Target, a lipocalin-like domain-containing protein from Hymenobacter: MPRFLSLLLLSLTLLTAACKKEESKPKPSIEGRWTLKELVDYEYDAEGKLLTQKSDSSPAALYFYTVISKDSILFYDVKDNSPLGGDKLTYLSSDTFTYSSVTVVVKELTDHKLVLRYPSRNRTAGRPYHEFEDVYSR

Starting nanobody: EVQLVESGGGLVQAGESLRLSCAASGSISRNDVWGWYRQPPGKQREGVAAIMRGDPTIYAESVKGRFAISKANAKNTVYLQMNSLRPEDTAVYYCKVIKGGNDYWGQGTQVTVSS

The site is mostly β-strand, with adjoining loops. The binder's CDR2 lies against target Phe64, Phe75, Leu84 and Tyr99, with its Arg53 reaching target Asp134. CDR1 meets target His130 and Phe132, and CDR3 meets target Asp77 and Lys79. Numbering is sequential along each chain, not by an antibody scheme. All structures and binding effects here are computed, not measured, and may be mistaken. Each mutant is compared with the parent, the best design up to that point.

V33L/T57N is predicted to bind much more weakly. In CDR1, Leu33 adds contact with target Leu84. In CDR2, Asn57 keeps the backbone hydrogen bond to target Ser100 but lacks threonine's side-chain bonds to that residue and target Arg121. Binder Gly54 also loses its backbone bond to Arg121, suggesting a loosened loop.

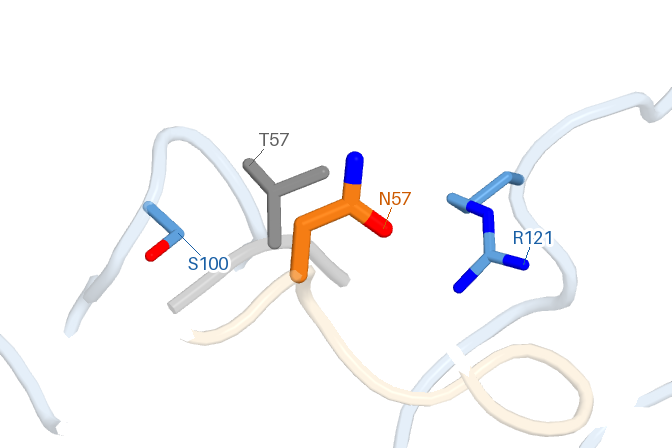
T57N beside target Ser100 and Arg121, with the old side chain gray, the new one orange and target residues blue. Here and below, any dashes link polar atoms that lie close in one sampled model; the text follows the consensus of the predictions, so the two can differ.

With R30T/V33F/R53K/D103L, the modelled interaction gets far weaker. No reliable pose emerges, so only the parent's contacts offer clues. The mutations disturb salt bridges from binder Arg53 to target Asp134 and binder Asp103 to target Lys79, plus CDR1's contacts with aromatic target residues.

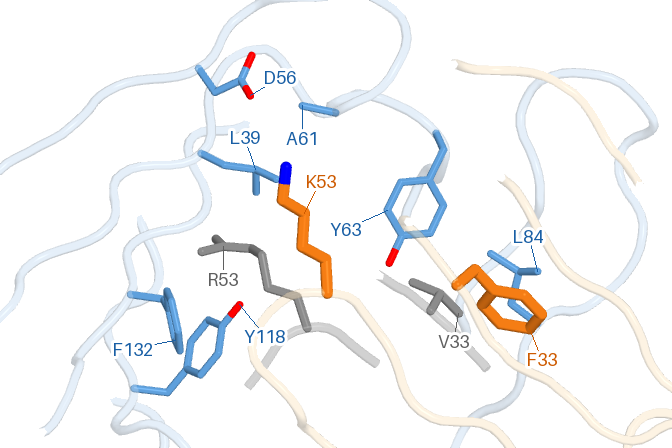
R53K and V33F near target Leu39, Tyr63 and Phe132.

R30Y/G100K is predicted to bind more tightly and becomes the parent. Binder Tyr30 lies against target His130 and Phe132, as arginine did, and adds a hydrogen bond to the histidine, a plausible use of its ring and hydroxyl. Position 100 in CDR3 only grazes target Ala60, before and after.

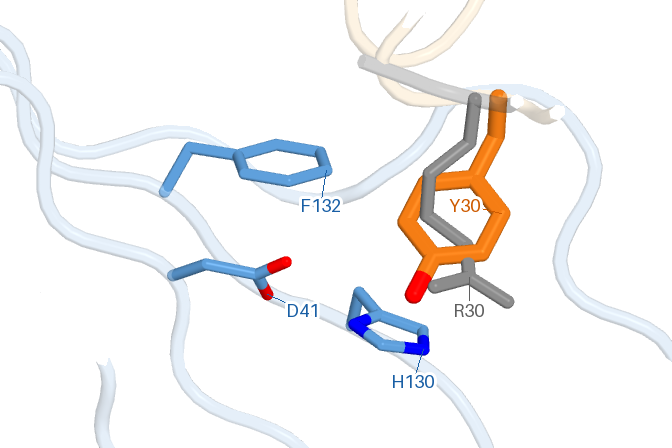
R30Y with target Asp41, His130 and Phe132.

Y30R/M52F makes the modelled interaction much weaker. Binder Arg30 keeps the tyrosine's contacts, and Phe52 adds target Leu84 to methionine's partners, target Phe64 and Phe75. The backbone hydrogen bond between binder Tyr59 and target Gly86 disappears, but others form elsewhere, so the contacts do not fully explain the drop.

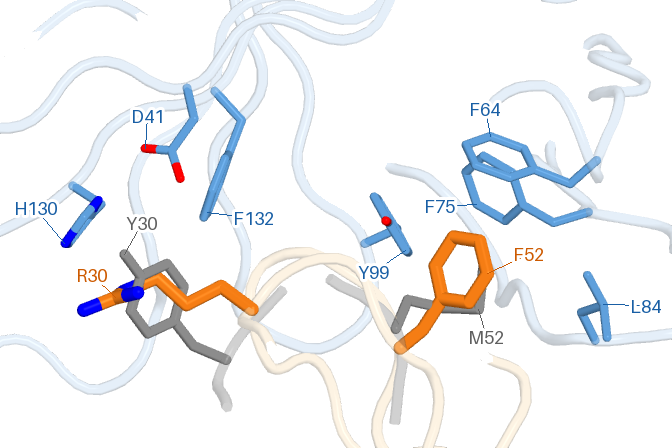
Y30R and M52F with target Phe64, Phe75, His130 and Phe132.

For Y30R/K99T the modelled interaction gets stronger, and both mutations carry forward. Binder Arg30 trades the His130 hydrogen bond for a salt bridge to target Asp41. Thr99 makes a backbone hydrogen bond to target Lys79, where lysine had no stable contact, so removing a positive charge may let CDR3 approach. Binder Asn31 and Asp32 also engage target Tyr63.

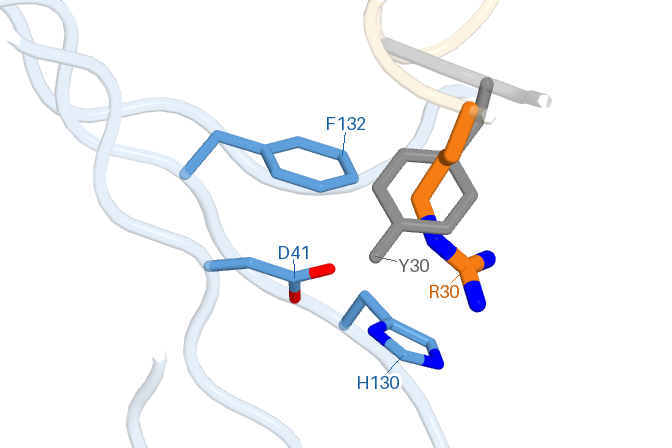
Y30R near target Asp41, His130 and Phe132, with the old binder laid onto the new pose.

R30K/M52F/P56I/T57P is predicted to bind more tightly and is the new parent. Binder Lys30 retains only the Asp41 salt bridge. Ile56 leaves target Tyr99 for Tyr118 and Arg121 while staying on Val102, and Pro57 rests against Arg121, keeping the backbone bond to target Ser100. Phe52 sits between target Phe64 and Phe75, so this ring can be accommodated after all. Better nonpolar packing by CDR2 is a plausible cause, though no mutation is isolated.

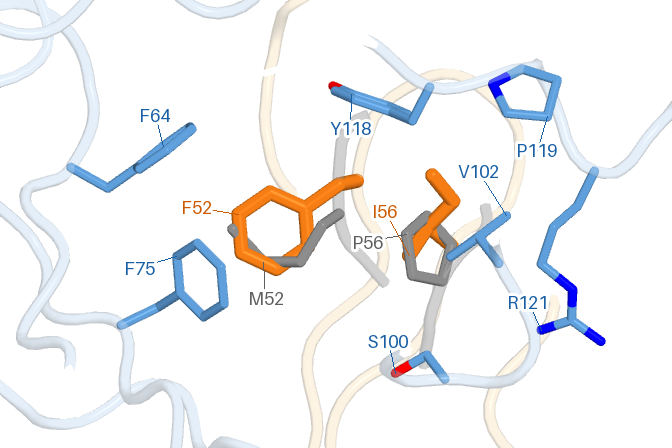
P56I and M52F with target Phe64, Phe75, Val102, Tyr118 and Arg121.

D55F/I56R/T99A/D103E is predicted to bind far more weakly. No dependable pose is found. Phe55 cannot make the side-chain hydrogen bonds available to binder Asp55, which bonded to target Asn122, and Arg56 would bring a positive charge to where isoleucine touched target Arg121.

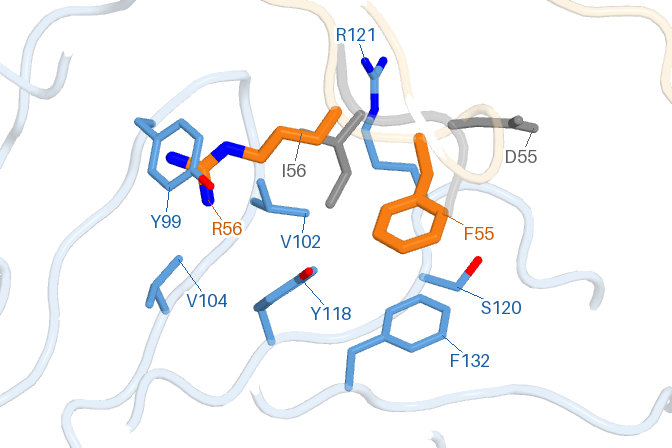
I56R and D55F near target Val102, Tyr118 and Arg121, with the mutant laid onto the parent's pose.

The modelled interaction also gets much weaker with I56L/I58E. The binder's placement becomes uncertain. Its Ile58 covered target Phe75, Leu84, Gly85 and Gly86, a nonpolar patch where burying a carboxylate is probably costly. The milder change at 56 cannot be judged separately.

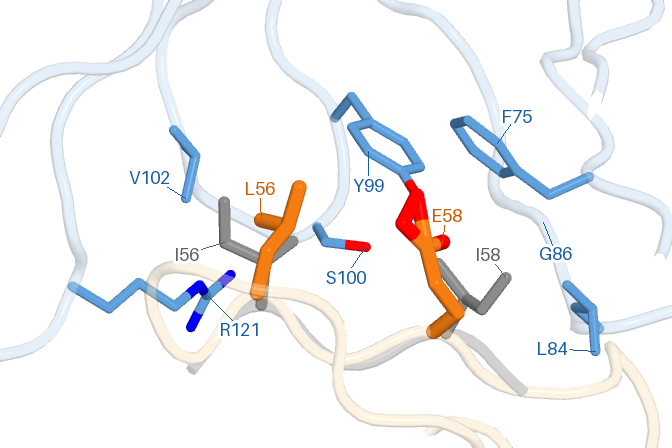
I58E and I56L near target Phe75, Leu84, Val102 and Arg121.

A50L/N102V is predicted to bind much more weakly. Binder Leu50 touches target Leu84 just as alanine did, and Val102 loses asparagine's faint contact with target Lys79. Binder Asn31 and Asp32 let go of target Tyr63, perhaps because extra bulk at 50 shifts the fit.

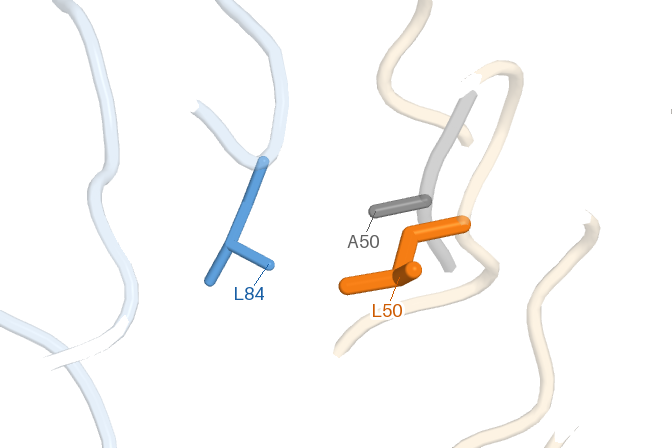
A50L beside target Leu84.

R53D/D55S/I58V/T99D leaves the modelled interaction far weaker. No pose can be trusted. In the parent, binder Arg53 forms a salt bridge with target Asp134 and hydrogen bonds to target Tyr118 and the backbone of Val40 and Glu133. Aspartate is too short for that network and would probably repel Asp134.

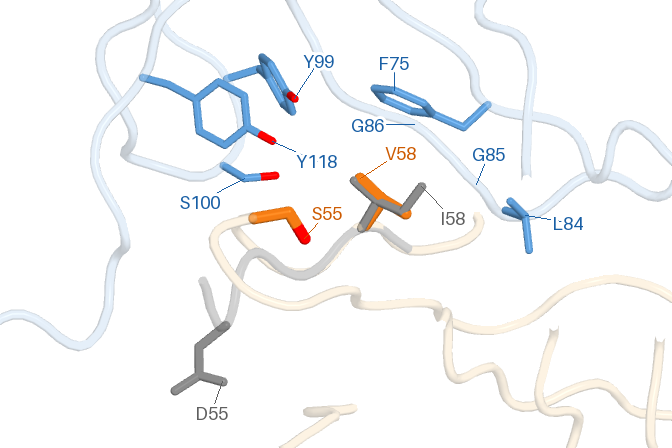
I58V and D55S near target Phe75, Leu84 and Tyr118, with the mutant laid onto the parent's pose.

For K30I/N102Y, much weaker binding is predicted. Binder Ile30 exchanges the Asp41 salt bridge for contact with target His130, while Tyr102 brushes target Ala60 instead of Lys79. Binder Asn31 and Asp32 again leave target Tyr63, so the cost may lie in how CDR1 is seated.

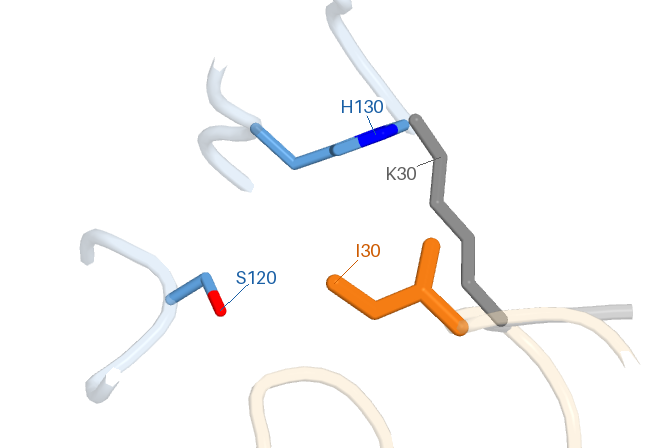
K30I near target Ser120 and His130, with the old binder laid onto the new pose.

With I98V/T99Q, the modelled interaction gets much weaker. The shorter binder Val98 keeps target Tyr63 but no longer reaches Asp77 or Leu84, and Gln99 loses the backbone bond to target Lys79. The same CDR1 contacts vanish, suggesting that CDR3 helps position its neighbouring loop.

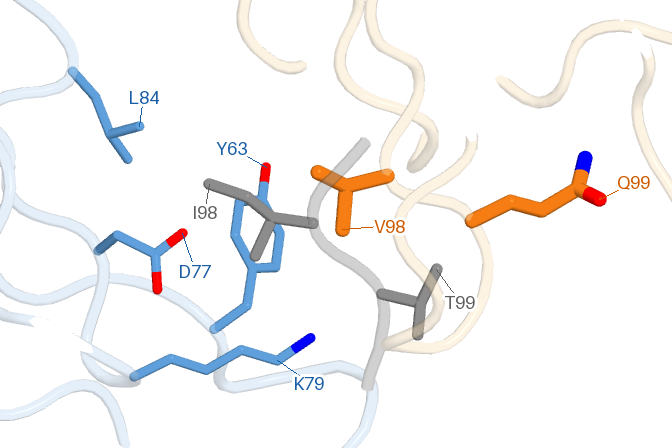
I98V and T99Q with target Tyr63, Asp77, Lys79 and Leu84.

P57V/I58L/Y59L/T99G is predicted to bind more weakly. Binder Val57 loses target Arg121, Leu58 swaps target Leu84 for Tyr99, and Leu59 lacks the backbone bond to target Gly86. Gly99 still bonds to target Lys79, though binder Gly101 no longer does. The end of CDR2 appears less well seated.

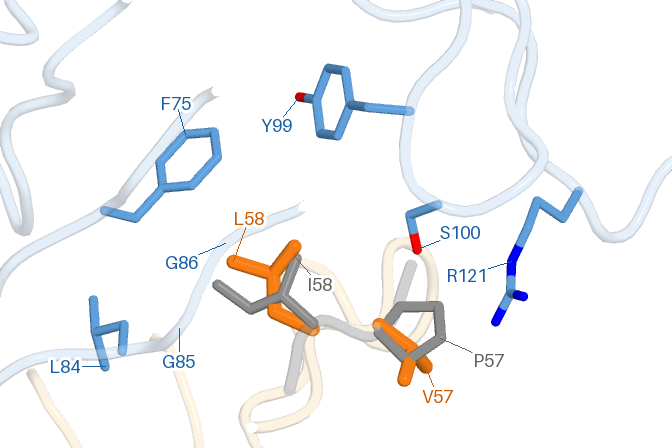
I58L and P57V with target Phe75, Leu84, Tyr99 and Arg121.

G54D/D55R/Y59R/T99A makes the modelled interaction far weaker. The binder finds no convincing pose. Its Gly54 and Tyr59 made backbone bonds to target Arg121 and Gly86. A side chain at 54 may distort the turn, and Arg55 would add positive charge near Arg121.

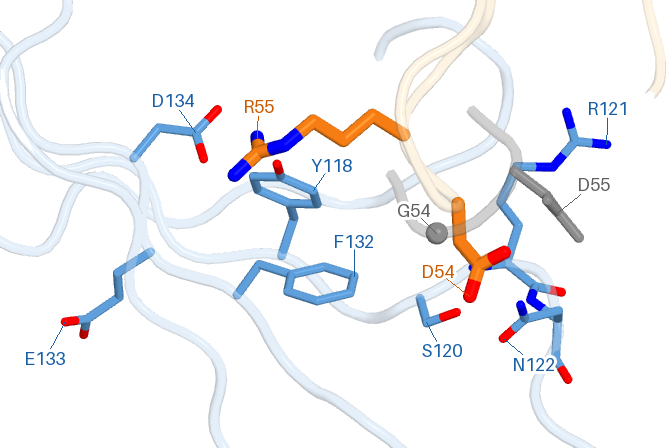
D55R and G54D near target Arg121, Asn122 and Asp134, with the mutant laid onto the parent's pose.

I58V/K100S is predicted to bind about as tightly as the parent, which stays. Binder Val58 gives up target Leu84 but still covers Phe75, Gly85 and Gly86. Ser100 lacks lysine's salt bridge to target Asp56 but remains against Tyr63. Neither lost contact seems essential.

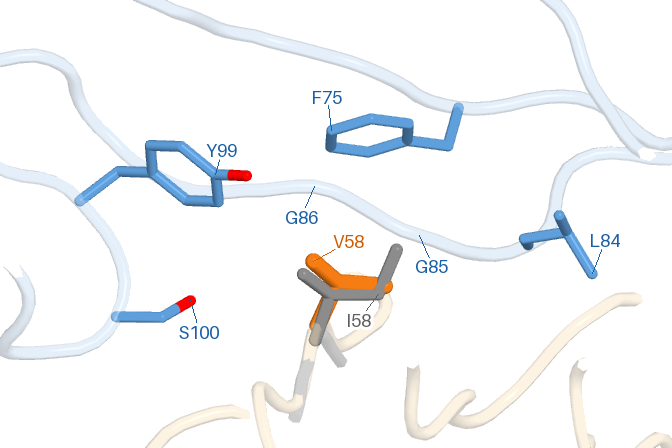
I58V with target Phe75, Leu84, Gly85 and Gly86.

The modelled interaction gets weaker with R53L/I98V. Binder Leu53 preserves the packing against target Leu39 and Phe132 but none of arginine's polar bonds. Val98 loses target Leu84, and the bond from binder Tyr59 to target Gly86 breaks. Nonpolar contact at 53 probably replaces only part of what arginine supplies.

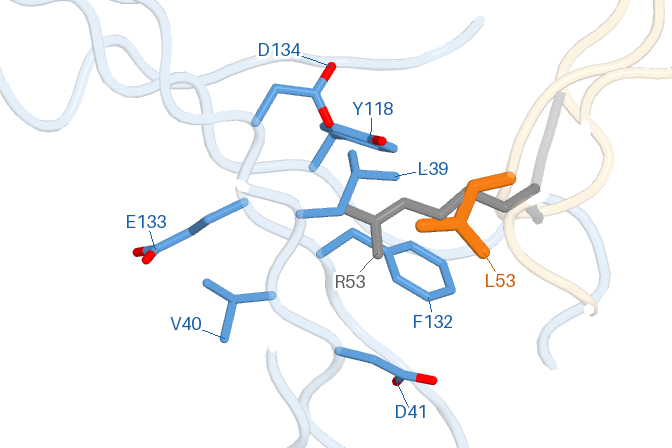
R53L with target Leu39, Tyr118, Phe132 and Asp134.

K30N/P57T leaves the modelled interaction about the same, and the parent stays. Binder Asn30 makes no lasting contact, suggesting that the Asp41 salt bridge is dispensable. Thr57 keeps the backbone bond to target Ser100 and hydrogen bonds to target Arg121, which may compensate for proline's packing.

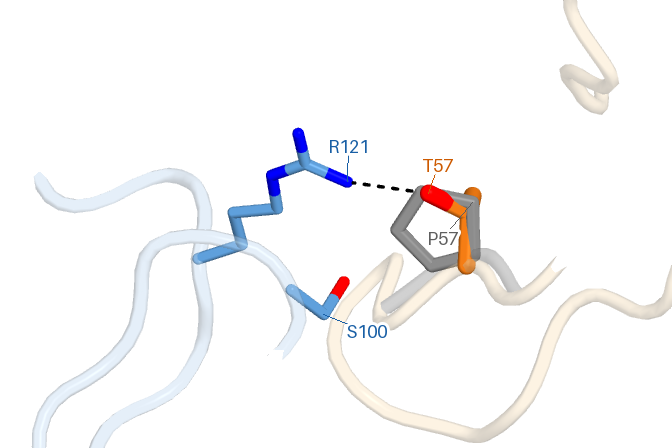
P57T with target Ser100 and Arg121.

The best design carries R30K/M52F/P56I/T57P/K99T/G100K and is predicted to bind far more tightly than the starting nanobody, with a confidently modelled interface.

Final sequence: EVQLVESGGGLVQAGESLRLSCAASGSISKNDVWGWYRQPPGKQREGVAAIFRGDIPIYAESVKGRFAISKANAKNTVYLQMNSLRPEDTAVYYCKVITKGNDYWGQGTQVTVSS

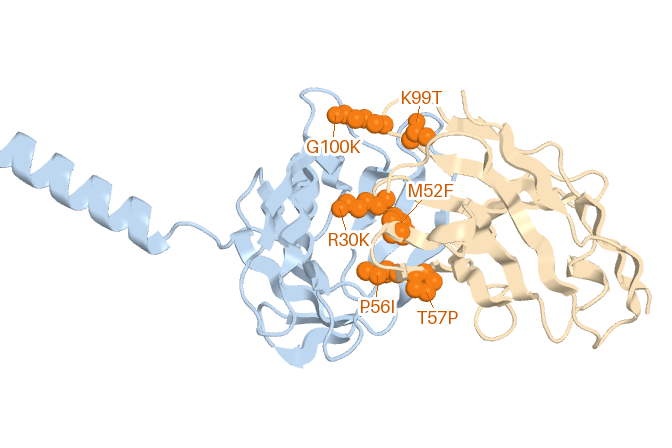
The final complex, with the target pale blue, the binder pale orange and side chains that differ from the start as orange spheres.

The predictions favor a binder anchored by CDR2, though every inference here rests on mutations made in combination. That means arginine at 53 facing target Asp134, phenylalanine or methionine at 52 against target Phe64 and Phe75, isoleucine at 56 against target Val102 and Tyr118, and isoleucine or valine at 58 over target Phe75. Proline and threonine both suit 57, where each engages target Arg121. Binder Gly54, Asp55 and Tyr59 are best kept, along with their hydrogen bonds.

Outside CDR2, the favored binder has a small Ala50, Ile98 against target Tyr63 and Leu84, Thr99 with its backbone at target Lys79, and Asn31 and Asp32 seated on Tyr63. Positions 30 and 100 tolerate several polar side chains. The predictions argue against charge at 56 or 58, an acid at 53, large nonpolar residues at 50 or 102, and changes that break CDR2's backbone bonds to the target.